Student: An arginine on a helix of the target, a bacterial ABM domain-containing protein, lies among the loops of an antibody Fv. What surrounds it?

The target sequence: MVLEVALIDILPGNEDAFAAAYAEGHKLLVGTPGCRSVRMTRGVESPSRFVLLVEWDSVEAHEQNFRASDRFTRWRELIGPHFAAPPRVEHFVDVAV

The starting Fv: VH: QVQLQQWGAGLLKPSETLSLTCAVYGGSLREYFWSWIRQPPGKGLEWIGEINHLGHTNYNPSLKSRVTMSVDTSKNQFSLKVSSVTAADTAVYFCARSAENMFNLDVWGKGTTVTVSS VL: QSVLTQPPSASGTPGQRVSISCSGSSSILGGNPVWWYQQLPGTAPKLLIFGNNQRPSGVPDRFSGSKSGTSASLAISGLRSEDEADYYCAAQKFGKALIVFGTGTKVTVL

Predicted structure:
């Protein structure tokens, strides 16, 4: 289990169009084998900044089942036009309590 | 700073296979698509296709039947093959990269001239 | 075969403003941003504009881009002799992972 955290900066003025495109893109993520949950959040202080949070079975599931597939090509076509910069994407594991 | 260095055979006979390699210095293959673009003499640019570090490819439909790309992550390299070449494949061939989530080709190799004899 | 159409040439004297159009079908330009590339003689193309109007670091602000509907434009203000080059628009064809380049415009500084 890993958490993907994607920091997404959107072109100013494109935020609503991005959110609409994400409604379609969400289905691509949810339908991907090894995807456990998907959450897109929008900045309160910085409304053009978004954070995508995806739980994957593993980094390999994210890479092999999404990024190496036609799902990723479709994702890229839907949401890529709205990006101001390449998203910063990293994976995290829980810190034990 | 990322740099691309490309090489391959520059003179081919009709029906041979074009083979070019591009090496990536100062960066990783991860998080990018790696592209090939060609430019016939005195003409414009034609996008050939792209590959990511996972081996996922997208090819220009007009060339797809003759094009194969590959990636070698251990050498930080990617390659282009074009089969059954004709004089129409004579061009300068460029490698380039784009961020995996965007389509902007932000780093380019210097080009390799490929001539297909008649 | 999808086409982004540009004028074959444009010219101006130093200090003038030159504009280059780029037009295409709605399947290419209707929902996707336009890129612009500069190709100096004998060199590889260089990314000049992305996201319709965004300049990468190092690109002078005298280069500007715009897009309206199925038409895009690159403007060069304060034209300089080093701006003499070929300029290509580009777009991603909607529904395909396909980059389409424009026909190219040779800019001459008189």

Tutor: That is R76. Numbering runs sequentially along each chain; binder residues are marked VH or VL, and the others are the target's. R76 forms a salt bridge with VH E50, touches VH F33 and VH F103, and hydrogen-bonds with the backbone of VH E100 and VH M102. All structures and binding effects here are computed predictions, with no experimental measurement behind them.

Student: What does the first round, VH M102Q + VL K96N, do?

Tutor: The pair ranks about the same, so the start is kept. In CDR-H3, glutamine gives up methionine's contacts with A85 and P86 but adds a hydrogen bond to the backbone of F83. In CDR-L3, asparagine loses a backbone hydrogen bond to E77. Gains and losses may offset each other.

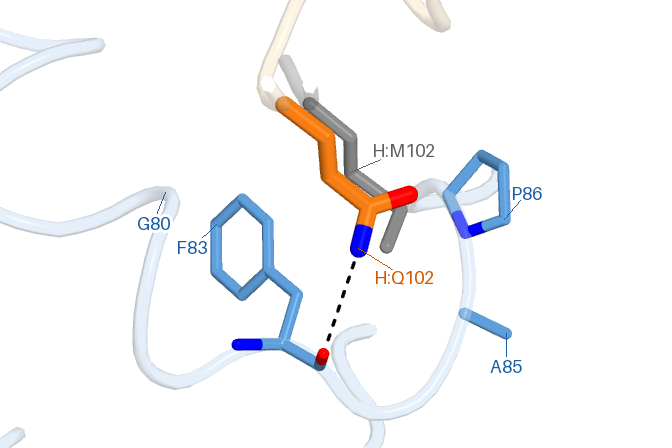
VH M102Q, with the old side chain gray, the new one orange, and target G80, F83, A85 and P86 blue. These views use one predicted model apiece and draw its polar contacts as dashes; the text goes by what most predictions agree on, which may be fewer bonds.

Student: And VH L54Y?

Tutor: It ranks better and becomes the best design so far. Leucine in this CDR-H2 position rests against E63, R67 and A68. Tyrosine still lies along R67 and A68 and hydrogen-bonds to E63. A broad ring with a polar tip plausibly suits this charged stretch of helix, though contacts also shift elsewhere, including new VL contacts with L11 and P81.

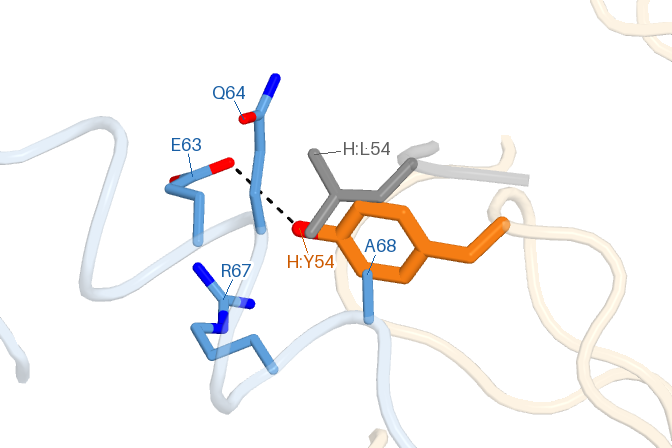
VH L54Y beside target E63, Q64, R67 and A68.

Student: How does VH F103D + VL G51I fare?

Tutor: Far worse, and no reliable complex emerges. Beforehand, VH F103 in CDR-H3 leans on R76, while VL G51 in CDR-L2 only grazes L11. Losing the ring or crowding the glycine's position could be responsible, but there are no new contacts to judge by.

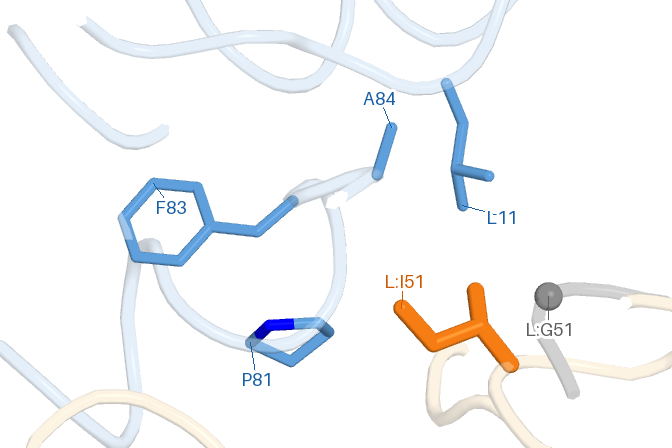
VL G51I near target L11, P81, F83 and A84.

Student: What about VH Y54S + VH F103D?

Tutor: This is predicted to be severely damaging, and the Fv again cannot be placed with confidence. It removes both the ring over R67 and A68 and the ring against R76. VH F103D is shared with the previous round, which casts suspicion on it without isolating it.

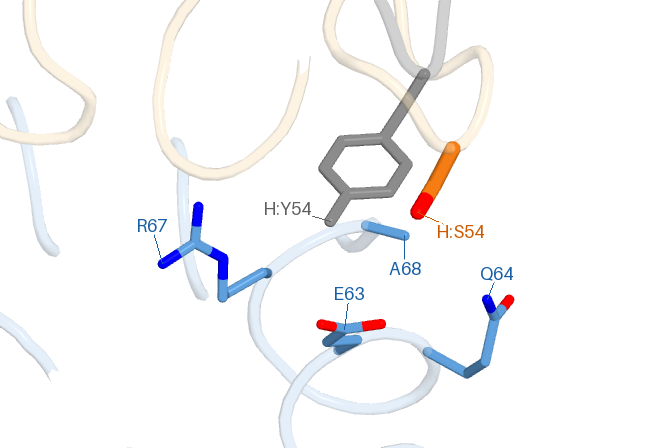
VH Y54S with target E63, Q64, R67 and A68.

Student: What comes of VL P33L + VL G51S?

Tutor: The predicted effect is negative. Proline in CDR-L1 touches both L11 and P81, whereas leucine keeps only P81. Serine, like the glycine it replaces, hardly reaches the target. Elsewhere, hydrogen bonds to E63 and E77 disappear and one to R76 appears. Neither mutation can be blamed separately.

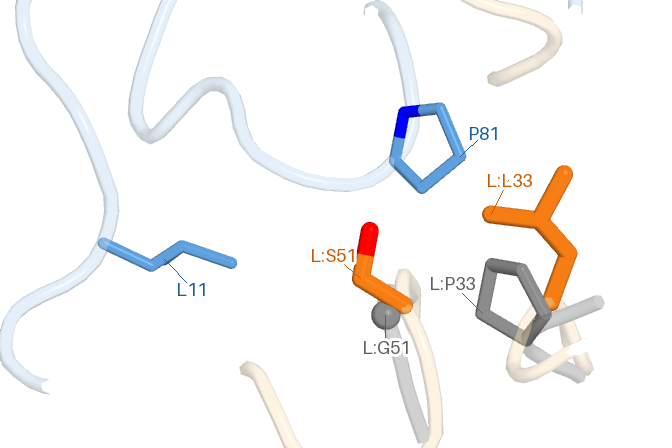
VL P33L + VL G51S near target L11 and P81, with the old binder laid onto the new pose.

Student: And VH F33Y + VL Q54I?

Tutor: They are predicted to be tolerated, but bring no gain and are not kept. Either ring in CDR-H1 sits against R76, and in CDR-L2 isoleucine meets A84 where glutamine meets L11. VH Y54 loses its hydrogen bond to E63 with no evident net cost.

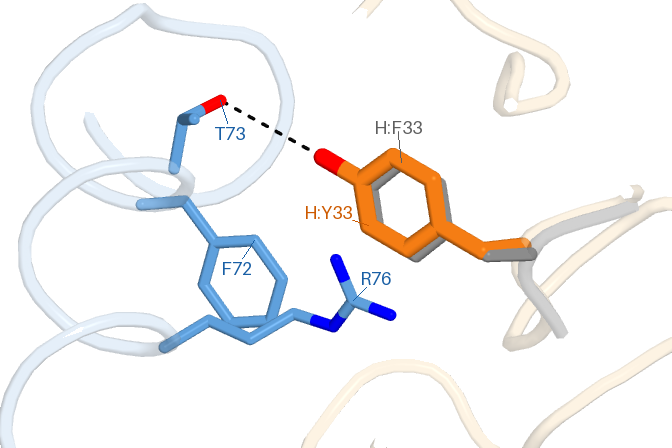
VH F33Y beside target F72, T73 and R76.

Student: Where does VH M102A + VL A97K rank?

Tutor: Far below the best design so far, with no trustworthy pose. Alanine is probably too short to cover F83, A85 and P86 as methionine does. Lysine adds bulk and charge where CDR-L3 lies against E77 and bonds to it through the backbone. Either could upset the fit.

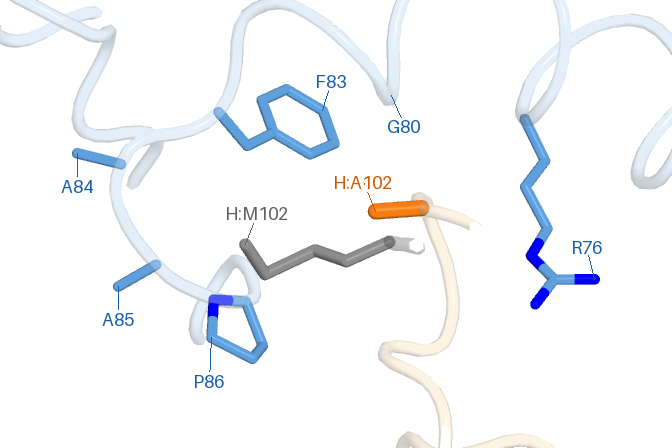
VH M102A among target R76, G80, F83, A84, A85 and P86.

Student: What happens with VH M102R alone?

Tutor: It ranks worse. Arginine retains the backbone hydrogen bond to R76 and the contacts with F83 and A85, but lets go of P86; the bond from VH Y54 to E63 also goes. A charged tip seems a poor match for this nonpolar target loop.

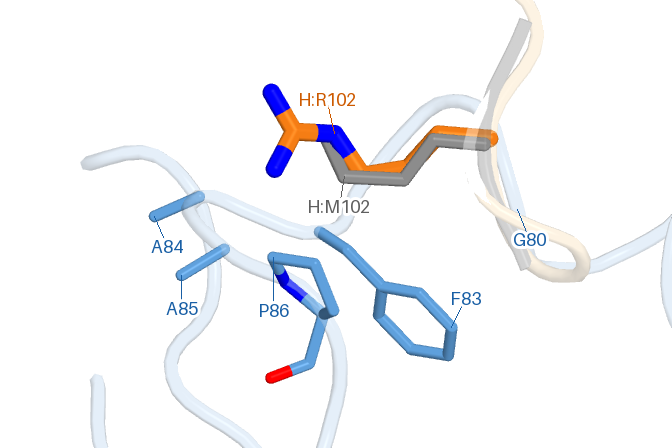
VH M102R against target G80, F83, A84, A85 and P86.

Student: And VL N32V?

Tutor: The ranking is essentially unchanged, so asparagine stays. Both side chains touch P81 from CDR-L1, which suggests that this contact has no particular need for an amide.

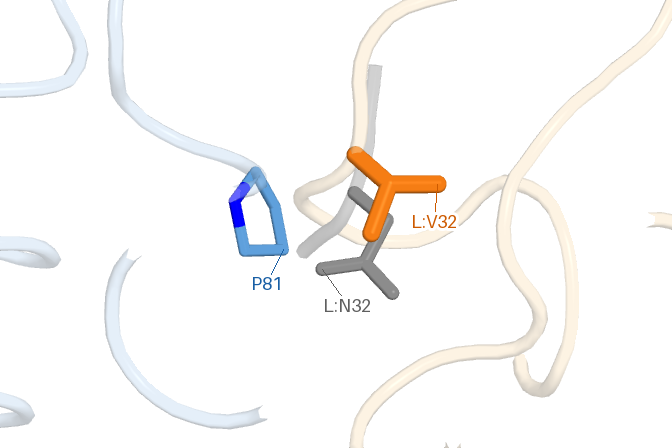
VL N32V next to target P81.

Student: What does VL P33F + VL A97G do?

Tutor: The pair is predicted to be advantageous and joins VH L54Y in the best design so far. Phenylalanine contacts P81 and H82, in place of proline's L11 and P81. Glycine gives up alanine's packing against E77 but preserves the backbone hydrogen bond. Aromatic rings often sit well against proline and histidine, although the credit cannot be divided between these mutations. Elsewhere, VH S98 gains a hydrogen bond to R76, and VH Y54 now simply rests against E63.

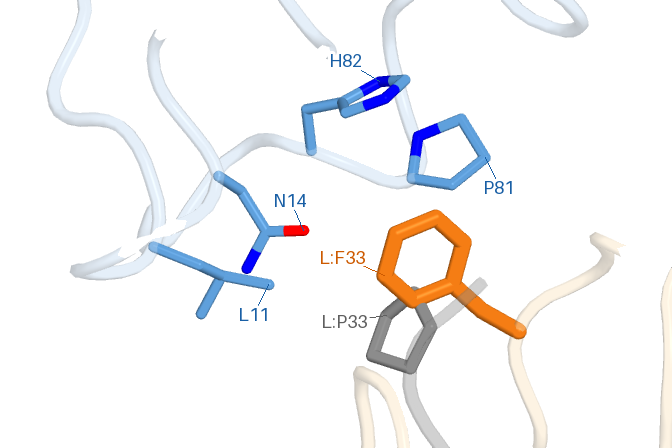
VL P33F with target L11, N14, P81 and H82.

Student: How about VH F103D + VL K96R?

Tutor: The predicted effect is strongly negative, and the binding pose is uncertain. Before the change, VH F103 lies against R76 and E77, and VL K96 bonds to E77 through its backbone. Every variant carrying VH F103D fares this way, whatever its partner. Aspartate is therefore the likely cause, perhaps because it strips away the ring and puts negative charge near E77.

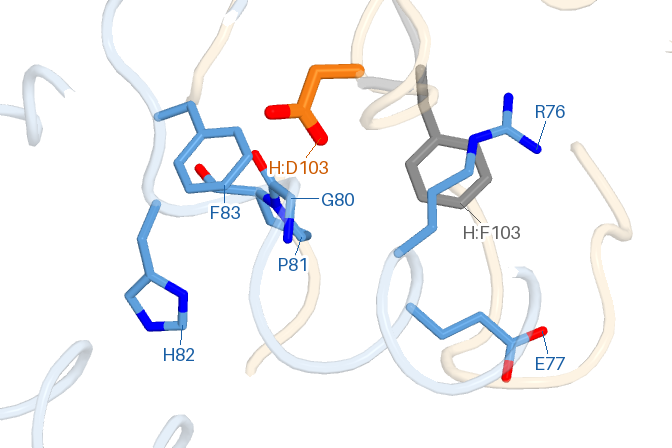
VH F103D, laid onto the earlier design's pose, near target R76, E77, G80, P81, H82 and F83.

Student: What is the effect of VH E31D?

Tutor: It is about neutral and is not carried forward. In the best design so far, this CDR-H1 glutamate only brushes R67, while aspartate makes a salt bridge with it. Such bridges can yield little, since both charges must shed water to pair.

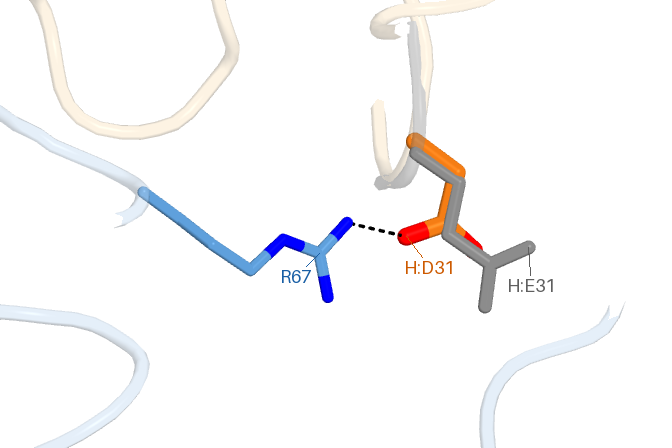
VH E31D beside target R67.

Student: And VH Y54K?

Tutor: That ranks far worse. Tyrosine spans E63, R67 and A68, but lysine scarcely reaches E63, and nearby VH H56 loses its packing against A68. The ring's broad surface appears to matter, and R67 may also repel the added positive charge.

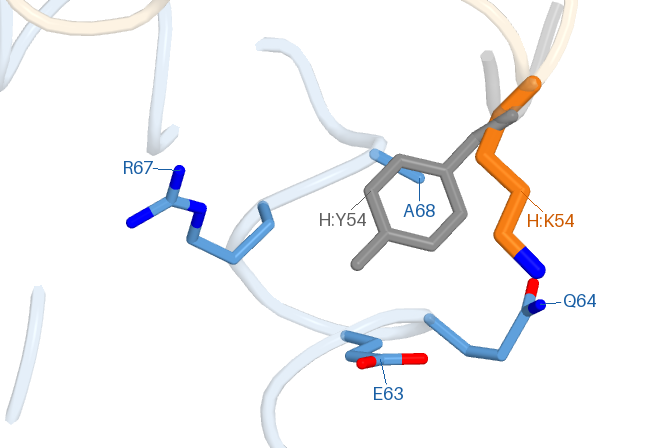
VH Y54K near target E63, Q64, R67 and A68.

Student: How does VH M102W + VL F94Y turn out?

Tutor: It is predicted to be very damaging. Tryptophan keeps methionine's contacts, adds G80 and A84, and hydrogen-bonds to the G80 backbone, while either ring at VL 94 touches E77. However, VH H56 loses its hydrogen bond to T73, and VH S98 its bond to R76. The bulky indole might displace its neighbours, but the local contacts do not explain so large a drop, and the tyrosine may contribute.

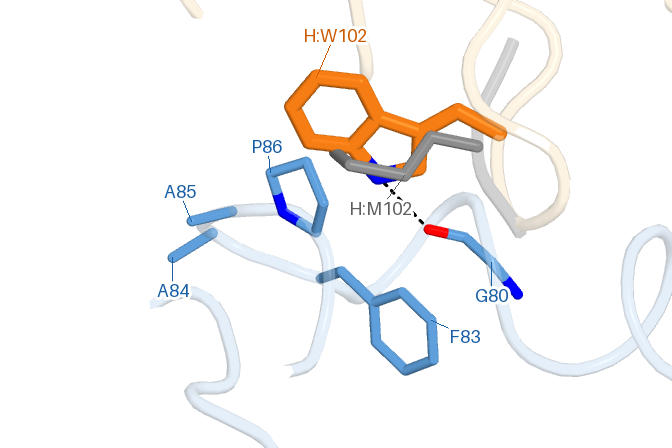
VH M102W against target G80, F83, A84, A85 and P86.

Student: What about VH N101G?

Tutor: Its predicted effect is negative. Asparagine in CDR-H3 nestles against F83 and P87, whereas glycine makes only glancing contacts. Removing the side chain probably leaves a gap and may loosen the loop.

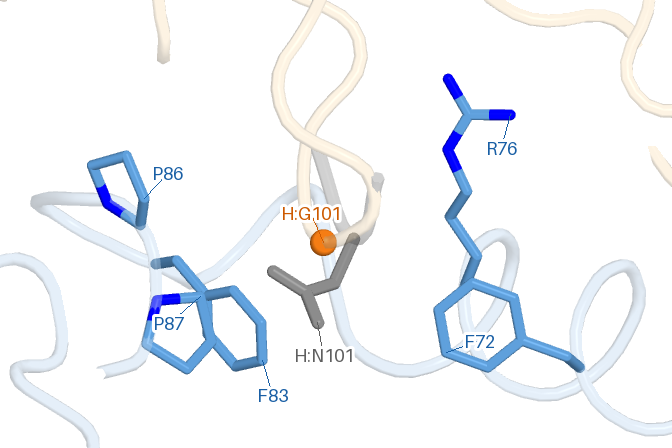
VH N101G among target F72, R76, F83, P86 and P87.

Student: And VH N52Q?

Tutor: It ranks better and is added to the best design so far. This CDR-H2 asparagine bonds to the R67 backbone in the starting model, but by now is only in marginal contact. Glutamine makes that hydrogen bond, presumably helped by its extra reach. The gain comes even though VH H56 loses packing against D70 and a hydrogen bond to T73.

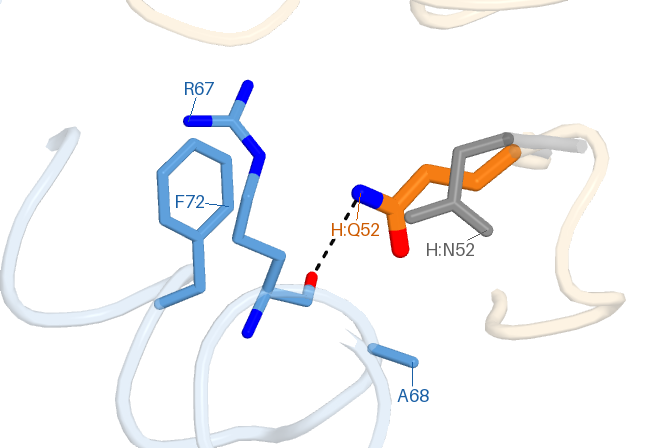
VH N52Q beside target R67, A68 and F72.

Student: What does VH S98E do?

Tutor: The design ranks far worse. Serine's hydrogen bond to R76 becomes a salt bridge, but further along CDR-H3, VH A99 loses P86 and VH M102 loses its backbone bond to R76. The longer side chain seems to disturb the loop, and R76 already has an acidic partner in VH E50.

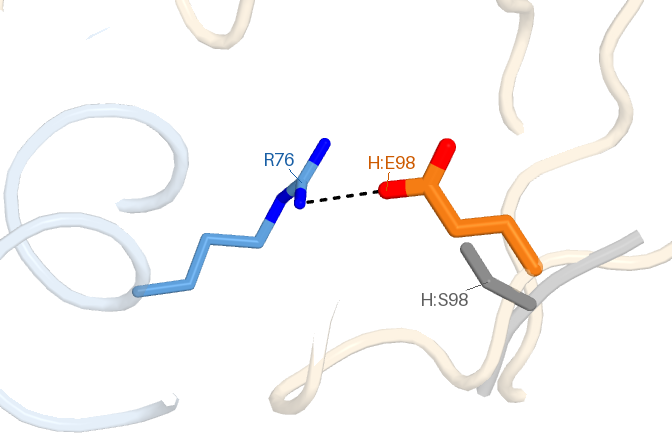
VH S98E next to target R76.

Student: Which design is best overall?

Tutor: The one with VH N52Q + VH L54Y + VL P33F + VL A97G. It ranks far better than the start, and its interface is predicted with confidence.

Its sequence: VH: QVQLQQWGAGLLKPSETLSLTCAVYGGSLREYFWSWIRQPPGKGLEWIGEIQHYGHTNYNPSLKSRVTMSVDTSKNQFSLKVSSVTAADTAVYFCARSAENMFNLDVWGKGTTVTVSS VL: QSVLTQPPSASGTPGQRVSISCSGSSSILGGNFVWWYQQLPGTAPKLLIFGNNQRPSGVPDRFSGSKSGTSASLAISGLRSEDEADYYCAAQKFGKGLIVFGTGTKVTVL

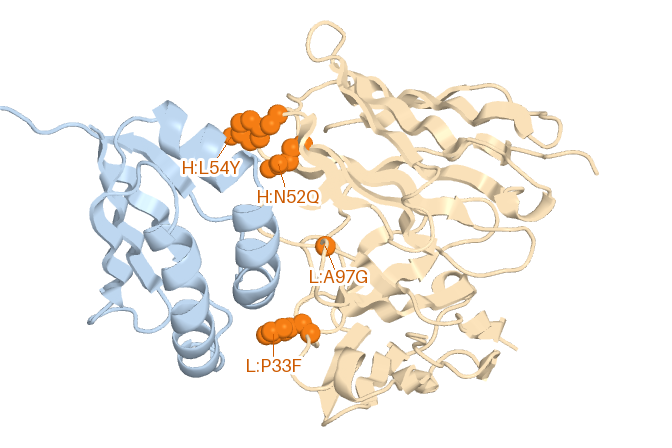
The whole final complex, with the target pale blue, the binder pale orange, and side chains that differ from the start as orange spheres.

Student: So what does this target want from a binder?

Tutor: Around R76, the predictions favor aromatic rings at VH 33 and VH 103, an acid at VH 50, and a small hydrogen-bonding serine at VH 98. Along E63, R67 and A68, they favor tyrosine at VH 54, with glutamine at VH 52 to reach the target backbone. The loop from F83 to P87 is suited by asparagine at VH 101 and a flexible, uncharged side chain such as methionine at VH 102. Phenylalanine at VL 33, against P81 and H82, is favored together with glycine at VL 97, where the CDR-L3 backbone holds E77.

They disfavor lysine at VH 54, glutamate at VH 98, glycine at VH 101 and arginine at VH 102. Paired mutations also argue against aspartate at VH 103 and, less firmly, alanine or tryptophan at VH 102. An added salt bridge or a larger contact surface is not enough to improve predicted binding here, especially when existing bonds to R76 are lost along the way.